# Fitting a minibinder to ribosomal protein uL24

The surface this binder covers on uL24, a protein of the bacterial large ribosomal subunit, is a patch of hydrophobic side chains bordered by lysines and arginines. The binder, a 65-residue minibinder, meets it with three helices and a loop.

Target sequence: MLGFSLNVKKNDQVAVITGKDKGKQGKVLRILRAKGKVIIEGVNQKKKHSRPTGKNPQGGIIEIDAPIHISNVMVICPNCSKLTRIGKKFLGNGKKVRICKKCQEVIEK

Starting binder sequence: GPMEESVENIVMMMIHIYGEVSDDEADRLVLEGERLVRAQGAESEEEMHDVILPLIEAFFKAKNQ

The predicted pose of the binder on its target:
């Protein structure tokens, strides 16, 4: 099965480029690779009602940052600070690294 | 779709309540939750919650041993 090509990694700074959260920015907290989705701090926030459970016997309203599809975000390059697509480059030792398509610098992670 | 999004949100809420998991673990819990919801024909969010909760509890019980 083809997975989504995820050039986004945990802790990347990203911006939302479409949808109801367009224009918001935040750090990637979690990547759901099989789902092709990411969770971004402060983006797509939802209030969910939790029924009482053993761990939370009082229940109540839980606020979460809900997953959004990766196609809705772009990485903010840590080197040039621009929204960018991410390329791949092979180093001489066979290691694959991400590069910023705008400034051509390696994006360390 | 709407069912898959509901399962995703329920699982993320439960992870928030029960504790940290890896991204791979979260991914698998979402996929397992979806499979169970489909298999049992849960249609309401309350029914999905009932299907997903035992999955989450069993996962954390095993993880904490």
């Amino acid at each position: 099965m083809l997975g989504f090509s995820l050039n986004v990694k945990k802790n990347d700074q990203v911006a939302v480029i479409t949808g109801k959260d367009k224009g918001k920015q935040g750090k990637v907290l979690r990547i759901l690779r099989a789902k092709g989705k990411v969770i971004i701090e402060g983006v797509n926030q939802k209030k969910k009602h939790s029924r009482p459970t053993g761990k939370n016997p009082q229940g109540g309203i839980i606020e979460i940052d809900a997953p959004i599809h990766i196609s809705n975000v772009m990485v903010i390059c840590p080197n040039c600070s621009k929204l960018t697509r991410i390329g791949k480059k092979f180093l001489g030792n066979g290691k694959k690294v991400r590069i910023c398509k705008k400034c051509q610098e390696v994006i360390e992670k | 779709g709407p069912m898959e999004e509901s399962v995703e949100n329920i699982v993320m809420m439960m992870i928030h309540i029960y504790g940290e998991v890896s991204d791979d673990e979260a991914d698998r819990l979402v996929l397992e939750g979806e499979r169970l919801v489909r298999a049992q024909g849960a249609e309401s969010e309350e029914e999905m919650h009932d299907v997903i909760l035992p999955l989450i509890e069993a996962f954390f019980k095993a993880k904490n041993q």

All structures and binding effects here are computed estimates that experiments would have to confirm. Each mutant is made from, and compared with, the best design so far, initially the starting binder.

## The first helix and the target's lysine edge

What happens with aspartate in place of the binder's Glu4, which only grazes the target's Lys35? The mutant is predicted to bind far more weakly, and has no reliable bound position. The charge is unchanged, and so faint a contact does not explain the loss.

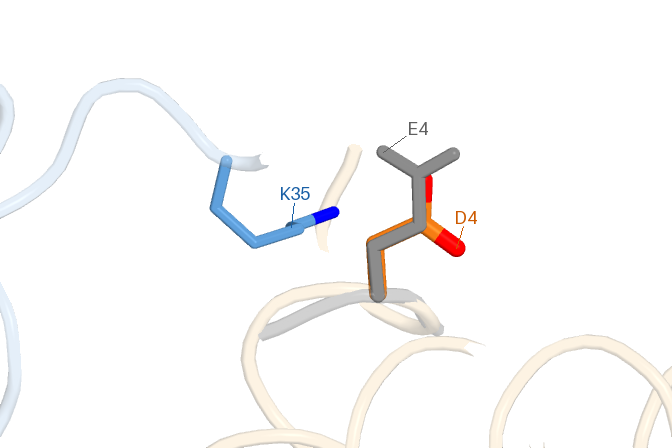
Aspartate (orange) in place of Glu4 (gray), overlaid on the earlier design's pose, with target Lys35 (blue). The close-ups each come from a single predicted structure, whose polar contacts are dashed; only those that persist from model to model count as bonds in the text.

How does phenylalanine fare in place of the binder's His16, which rests against the target's Ile62? It comes out far behind in the prediction, with no trustworthy placement on the target. A nonpolar ring might seem to suit isoleucine, but this position may need a polar group.

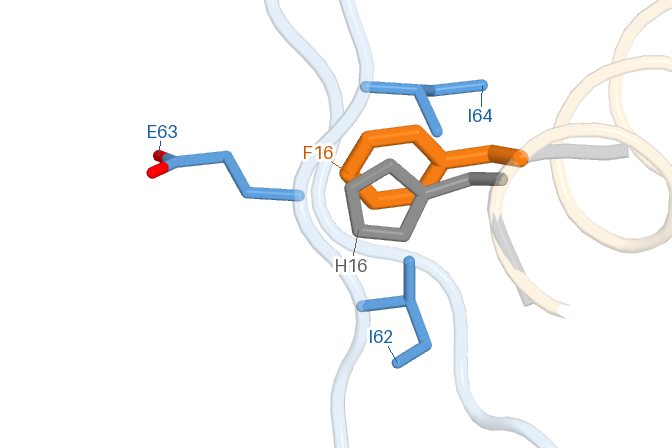
Phenylalanine in place of His16, overlaid on the earlier pose, with target Ile62, Glu63 and Ile64.

The binder's Glu8 lies against the target's Lys35 and Lys37 and forms salt bridges with both. What does phenylalanine do in its place? This mutant underperforms badly in silico, and its docking is uncertain. Lost charge pairing, the bulk of the ring, or both could be responsible.

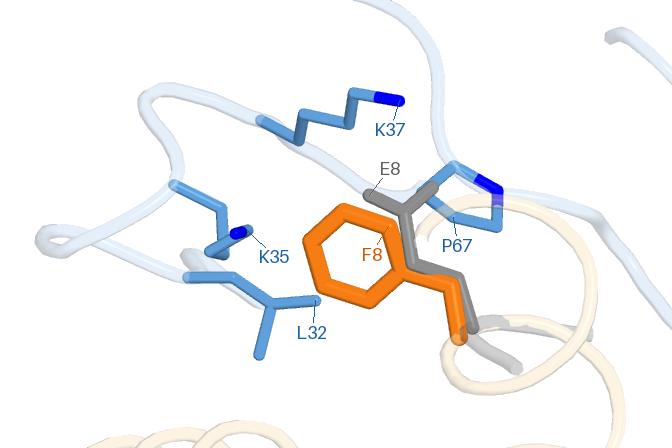
Phenylalanine in place of Glu8, with target Leu32, Lys35, Lys37 and Pro67.

What if the binder takes aspartate in place of Glu4, glutamate in place of Ser22, isoleucine in place of Leu31 and tyrosine in place of Glu34? Ser22 has a backbone hydrogen bond to the target's Arg30, and Glu34 a salt bridge with the target's Lys35. Glu4 and Leu31 brush that lysine, Leu31 also reaching the target's Ala34.

Predicted binding is much weaker, with no dependable pose. Aspartate at position 4 is costly even alone, so little can be inferred about the other replacements.

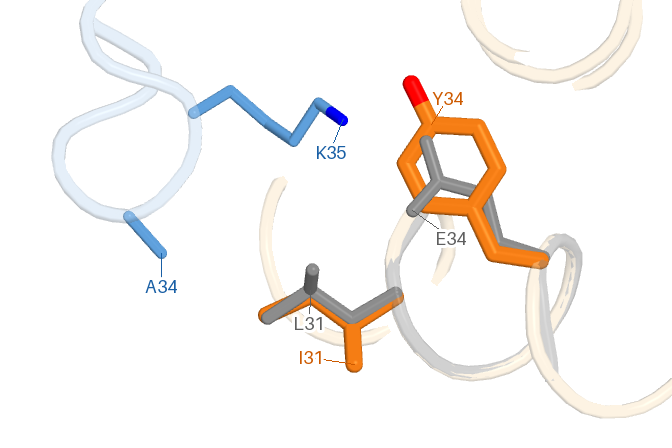
Isoleucine in place of Leu31 and tyrosine in place of Glu34, overlaid on the earlier pose, with target Ala34 and Lys35.

## Around the charged border

The binder's Glu46, on the third helix, forms a salt bridge with the target's Arg51. What follows with alanine in its place? The mutant is predicted to bind far more tightly and becomes the best design so far, so Ala46 is carried forward. Alanine sits against the same arginine. Since the binder's Asp50 already pairs with that residue, a second acid may cost more in repulsion and lost hydration than it returns.

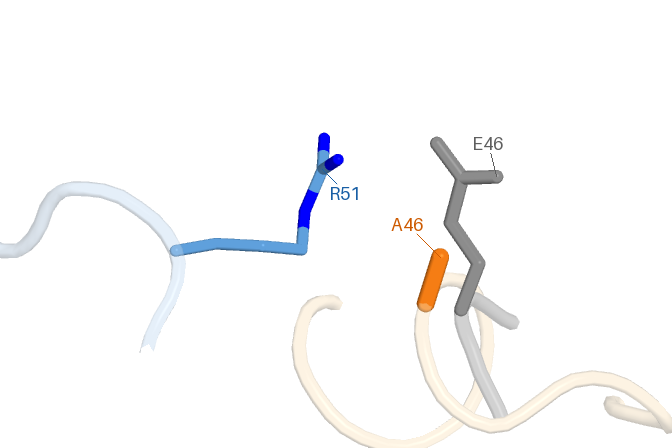
Alanine in place of Glu46, with target Arg51.

What about isoleucine in place of the binder's Glu5, which just reaches the target's Lys37? It falls far behind in the prediction, and no convincing complex emerges. A β-branched side chain may suit the helix less well, though the contacts offer no clear explanation.

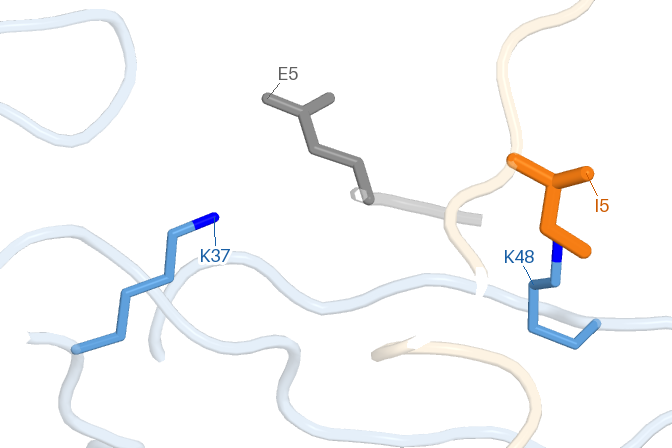
Isoleucine in place of Glu5, overlaid on the earlier pose, with target Lys37 and Lys48.

The binder's Tyr18 now leans on the target's loop at Thr53 and Lys55. How does aspartate do in its place? Binding is predicted to be far weaker, and the mutant cannot be placed with confidence. An acid near a lysine looks attractive, but proximity does not guarantee a salt bridge, and the cause of the loss is unclear.

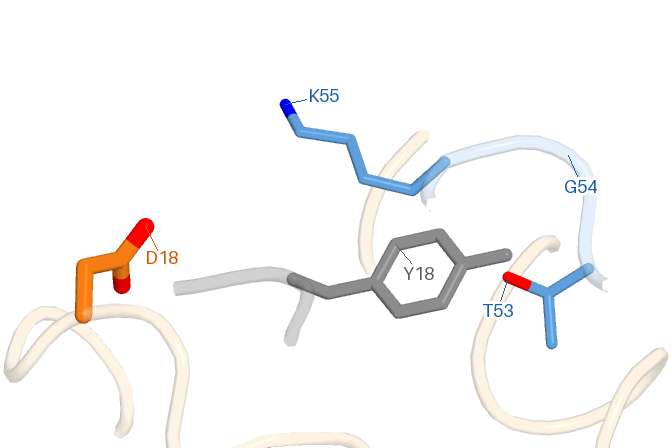
Aspartate in place of Tyr18, overlaid on the earlier pose, with target Thr53, Gly54 and Lys55.

On the second helix, the binder's Asp23 forms salt bridges with the target's Lys10 and Arg30, and lies against that arginine and the target's Ile31, whose backbone it hydrogen bonds. What comes of valine in its place?

The mutant underperforms by a wide margin in silico. Valine touches the target's Arg33 instead, while the binder's Ser22 and Ala26 lose their hold on the target's Arg30, and the binder's Asn9 leaves the target's Ile64. The aspartate probably anchors this region through polar bonds that valine's side chain cannot make.

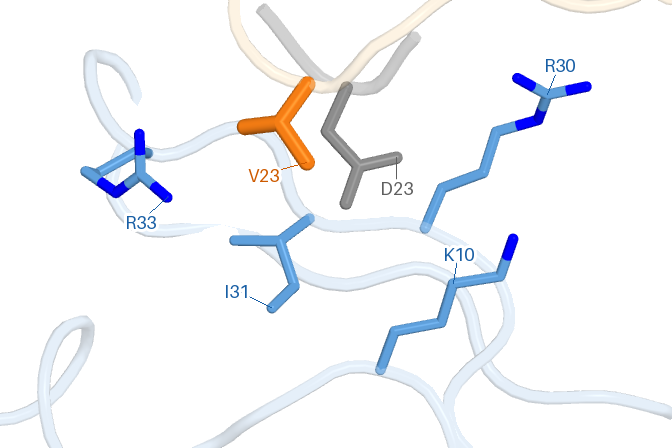
Valine in place of Asp23, with target Lys10, Arg30, Ile31 and Arg33.

What does tryptophan bring in place of the binder's Glu8, the salt-bridge partner of the target's Lys35 and Lys37? It is predicted to bind much more weakly. The ring lies against both lysines, but the salt bridges are gone, and the binder's Asp27 no longer packs against the target's Arg33. As with phenylalanine, a large aromatic seems a poor substitute for this acid.

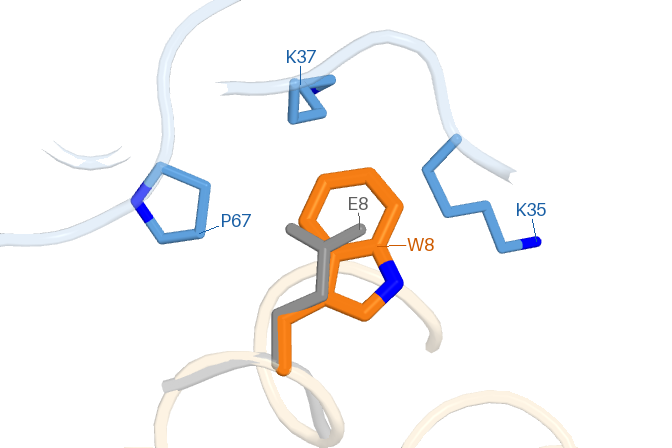
Tryptophan in place of Glu8, with target Lys35, Lys37 and Pro67.

## The hydrophobic patch and its surroundings

The binder's Met12 nestles among the target's Leu32, Ile39 and Pro67. What changes with serine in its place? This mutant comes out behind in the prediction. Serine only skims the target's Ile39, Ile64 and Pro67. Other contacts shift: the binder's Met13, His16 and Val30 pick up hydrophobic neighbours, while its Glu8 and Asn9 lose the target's Lys35 and Lys48, respectively. A small polar side chain likely leaves the patch poorly covered.

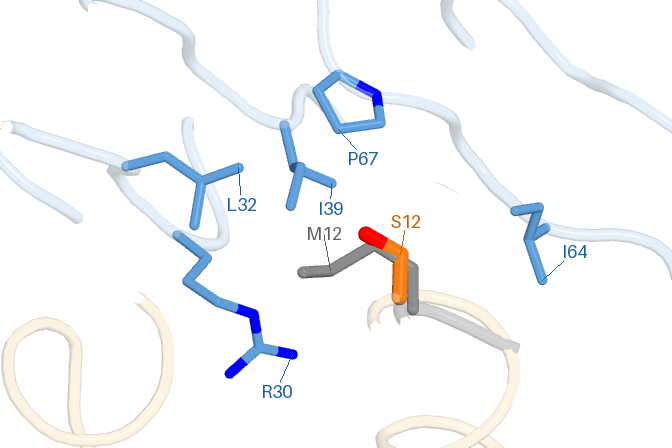
Serine in place of Met12, with target Leu32, Ile39, Ile64 and Pro67.

How does the binder respond to tyrosine in place of its Glu57, which lightly touches the target's Gly54? Predicted binding is far weaker, with no well-defined bound arrangement. The original contact is too slight to account for this.

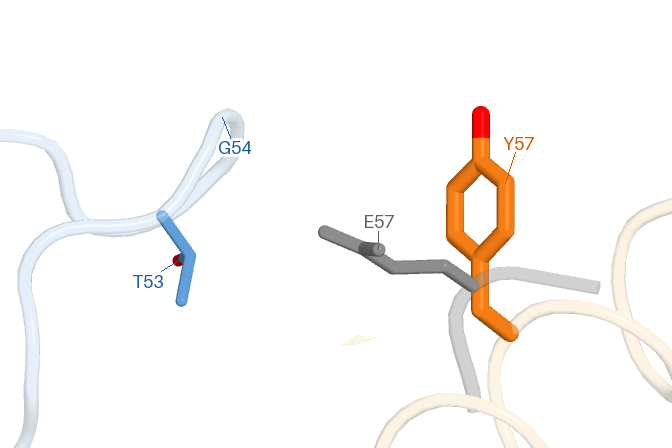
Tyrosine in place of Glu57, with target Thr53 and Gly54.

What is the effect of lysine in place of the binder's His16, the neighbour of the target's Ile62? The mutant outperforms the best design so far in silico, and Lys16 is kept alongside Ala46. Lysine forms a hydrogen bond with the backbone of the target's Glu63. Its flexible chain probably delivers a donor where histidine does not, while phenylalanine has none to offer.

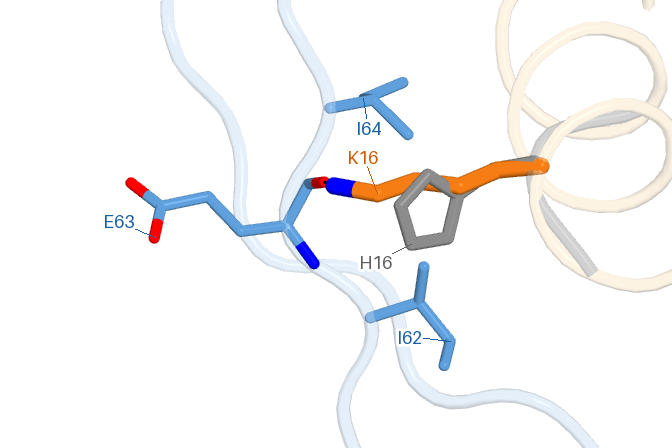
Lysine in place of His16, with target Ile62, Glu63 and Ile64.

What results from lysine in place of Glu8, leucine in place of Asn9, isoleucine in place of Met13 and glutamine in place of Glu20? Of these binder residues, Glu8 pairs with the target's Lys35 and Lys37, and Glu20 with its Arg30. Asn9 touches the target's Lys48 and Ile64, and Met13 its Lys48, Ser50 and Ile62.

The combination lands far behind in the prediction, without a credible pose. Making the binder more positive against a basic surface is a plausible cause, but no single replacement can be blamed.

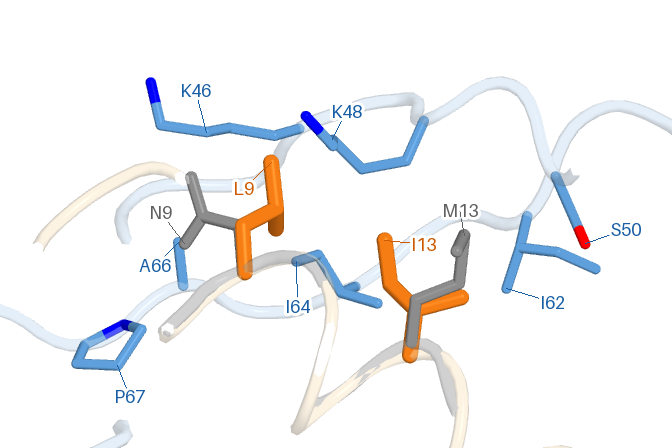
Isoleucine in place of Met13 and leucine in place of Asn9, overlaid on the earlier pose, with target Lys48, Ser50, Ile62 and Ile64.

## The target's long loop and flanking strands

How does asparagine fare in place of the binder's Tyr18, which contacts the target's Thr53 and Lys55? Predicted binding is about the same, and tyrosine stays. Asparagine keeps the lysine contact, although the binder's Glu20 loses its salt bridge to the target's Arg30, and the binder's His49 its packing against the target's Arg51. The ring appears dispensable, suggesting that aspartate's trouble here comes from its charge.

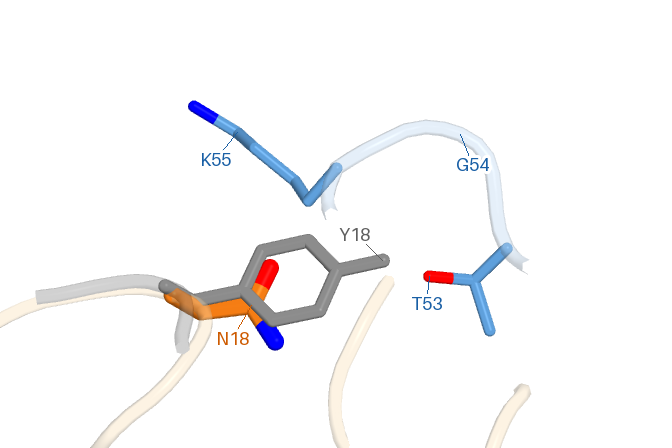
Asparagine in place of Tyr18, with target Thr53, Gly54 and Lys55.

The binder's His49 rests on the target's Arg51. What happens with phenylalanine in its place? The two designs come out roughly level in the prediction, so histidine remains. Phenylalanine spreads across the target's Ser50, Arg51 and Thr53, but the binder's Tyr18 loses touch with that threonine. The gain and loss may cancel.

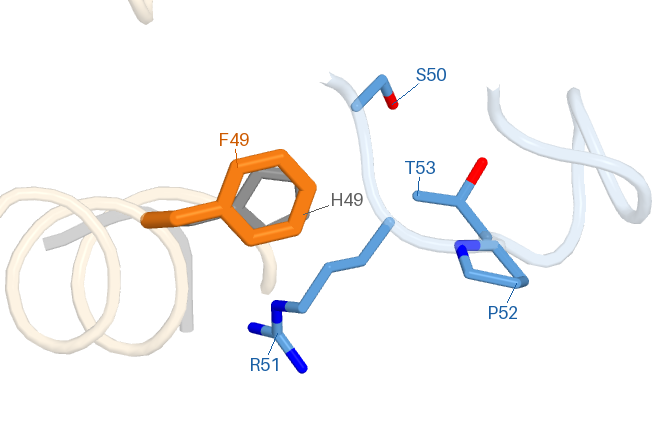
Phenylalanine in place of His49, with target Ser50, Arg51 and Thr53.

And what of tyrosine in place of the binder's Asn9, which sits against the target's Lys48 and Ile64? The mutant is predicted to bind more weakly. Tyrosine retains only the lysine contact, the binder's Met13 loses that same lysine, and the binder's Leu31 parts from the target's Ala34. The ring may be too large to fit without disturbing its neighbours.

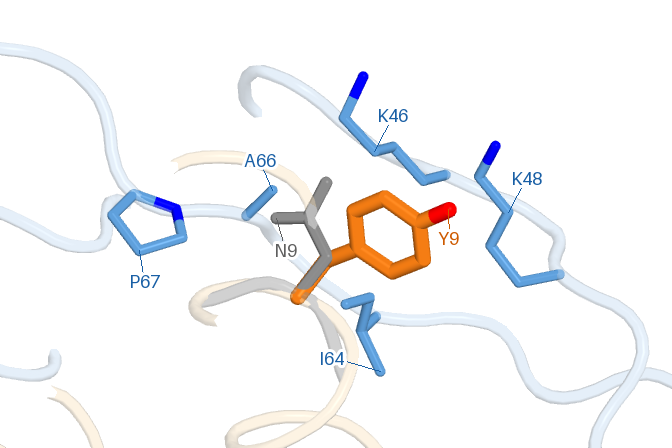
Tyrosine in place of Asn9, with target Lys46, Lys48 and Ile64.

## Across the three helices

What if the binder carries leucine in place of Glu8, aspartate in place of Glu20, glutamine in place of Ala46 and alanine in place of Asp50? Glu8 forms salt bridges with the target's Lys35 and Lys37, Glu20 with its Arg30, and Asp50 with its Arg51, which Ala46 now only brushes.

The mutant performs about equally in silico and is not carried forward. Leu8 lies against the target's Lys37 and Pro67, Asp20 preserves the salt bridge, Gln46 rests on the target's Arg51, and Ala50 makes no lasting contact. Unless the replacements offset one another, the acids at positions 8 and 50 are not essential, and bulk may better explain the aromatic results at position 8.

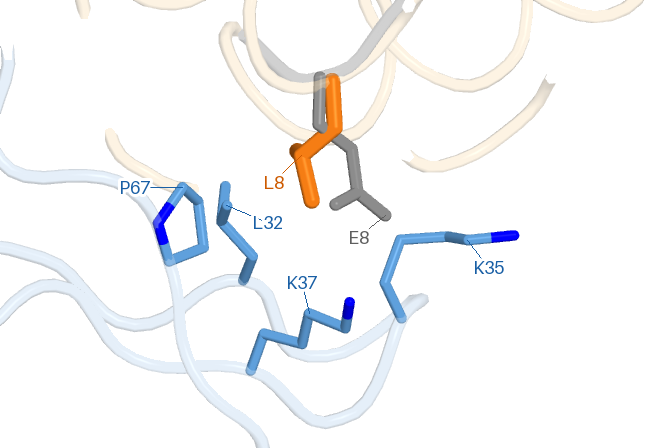
Leucine in place of Glu8, with target Leu32, Lys35, Lys37 and Pro67.

What comes of isoleucine in place of Val30, leucine in place of Ile52, alanine in place of Leu53 and phenylalanine in place of Ile56? Among these binder residues, Val30 touches the target's Lys35 and Leu53 the target's Thr53, while the other two have no persistent target contact.

This mutant comes out ahead in the prediction, and all four replacements are kept. Ile30 meets the target's Leu32, Ala53 just grazes its Thr53, and Leu52 and Phe56 still make no steady contact. The binder's Met12 gains the target's Arg30 and Ile64, and the binder's Asp50 adds packing against the target's Arg51. Better coverage of the patch or repacking within the binder could explain the gain, which belongs to the group as a whole.

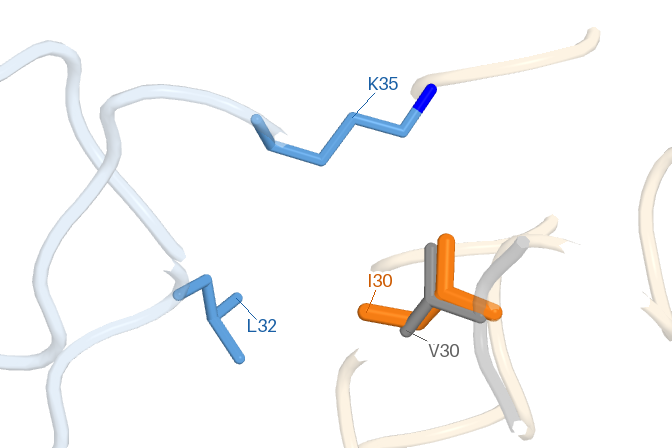
Isoleucine in place of Val30, with target Leu32 and Lys35.

## The whole interface

That mutant is the best design overall and is predicted to bind far more tightly than the start, with a confidently modelled interface. It carries Lys16, Ile30, Ala46, Leu52, Ala53 and Phe56.

Final binder sequence: GPMEESVENIVMMMIKIYGEVSDDEADRLILEGERLVRAQGAESEAEMHDVLAPLFEAFFKAKNQ

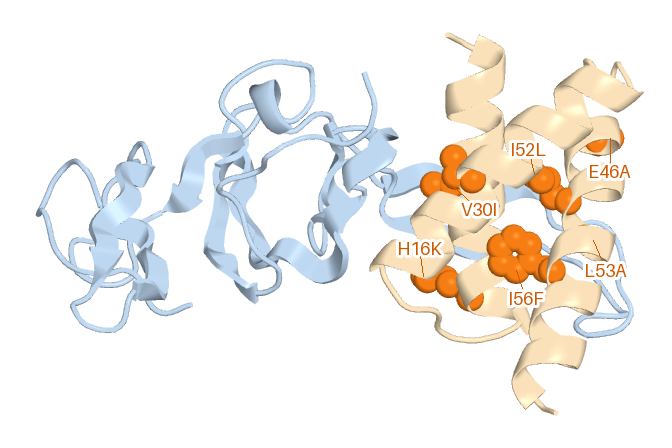
The final complex, with the target pale blue, the binder pale orange and side chains that differ from the start as orange spheres.

The predictions favor a hydrophobic centre with well-placed acids around it. Binder position 12 suits a long nonpolar side chain over the target's Leu32, Ile39 and Pro67, flanked by the binder's Met13 and Ile30. Position 23 suits an aspartate that engages the target's Lys10, Arg30 and Ile31 backbone. Position 16 does best with lysine, which reaches the backbone of the target's Glu63, and position 46 with a neutral residue beside the target's Arg51. Glutamate serves at position 8, where leucine may also be tolerated, and positions 18 and 49 allow some freedom.

The replacements to avoid in the binder, by the same predictions, are large aromatics at 8 and 9, phenylalanine at 16, serine at 12, aspartate at 18 and valine at 23. Its peripheral glutamates at 4, 5 and 57 also deserve caution, since the replacement tried at each brings a large predicted loss despite their faint contacts.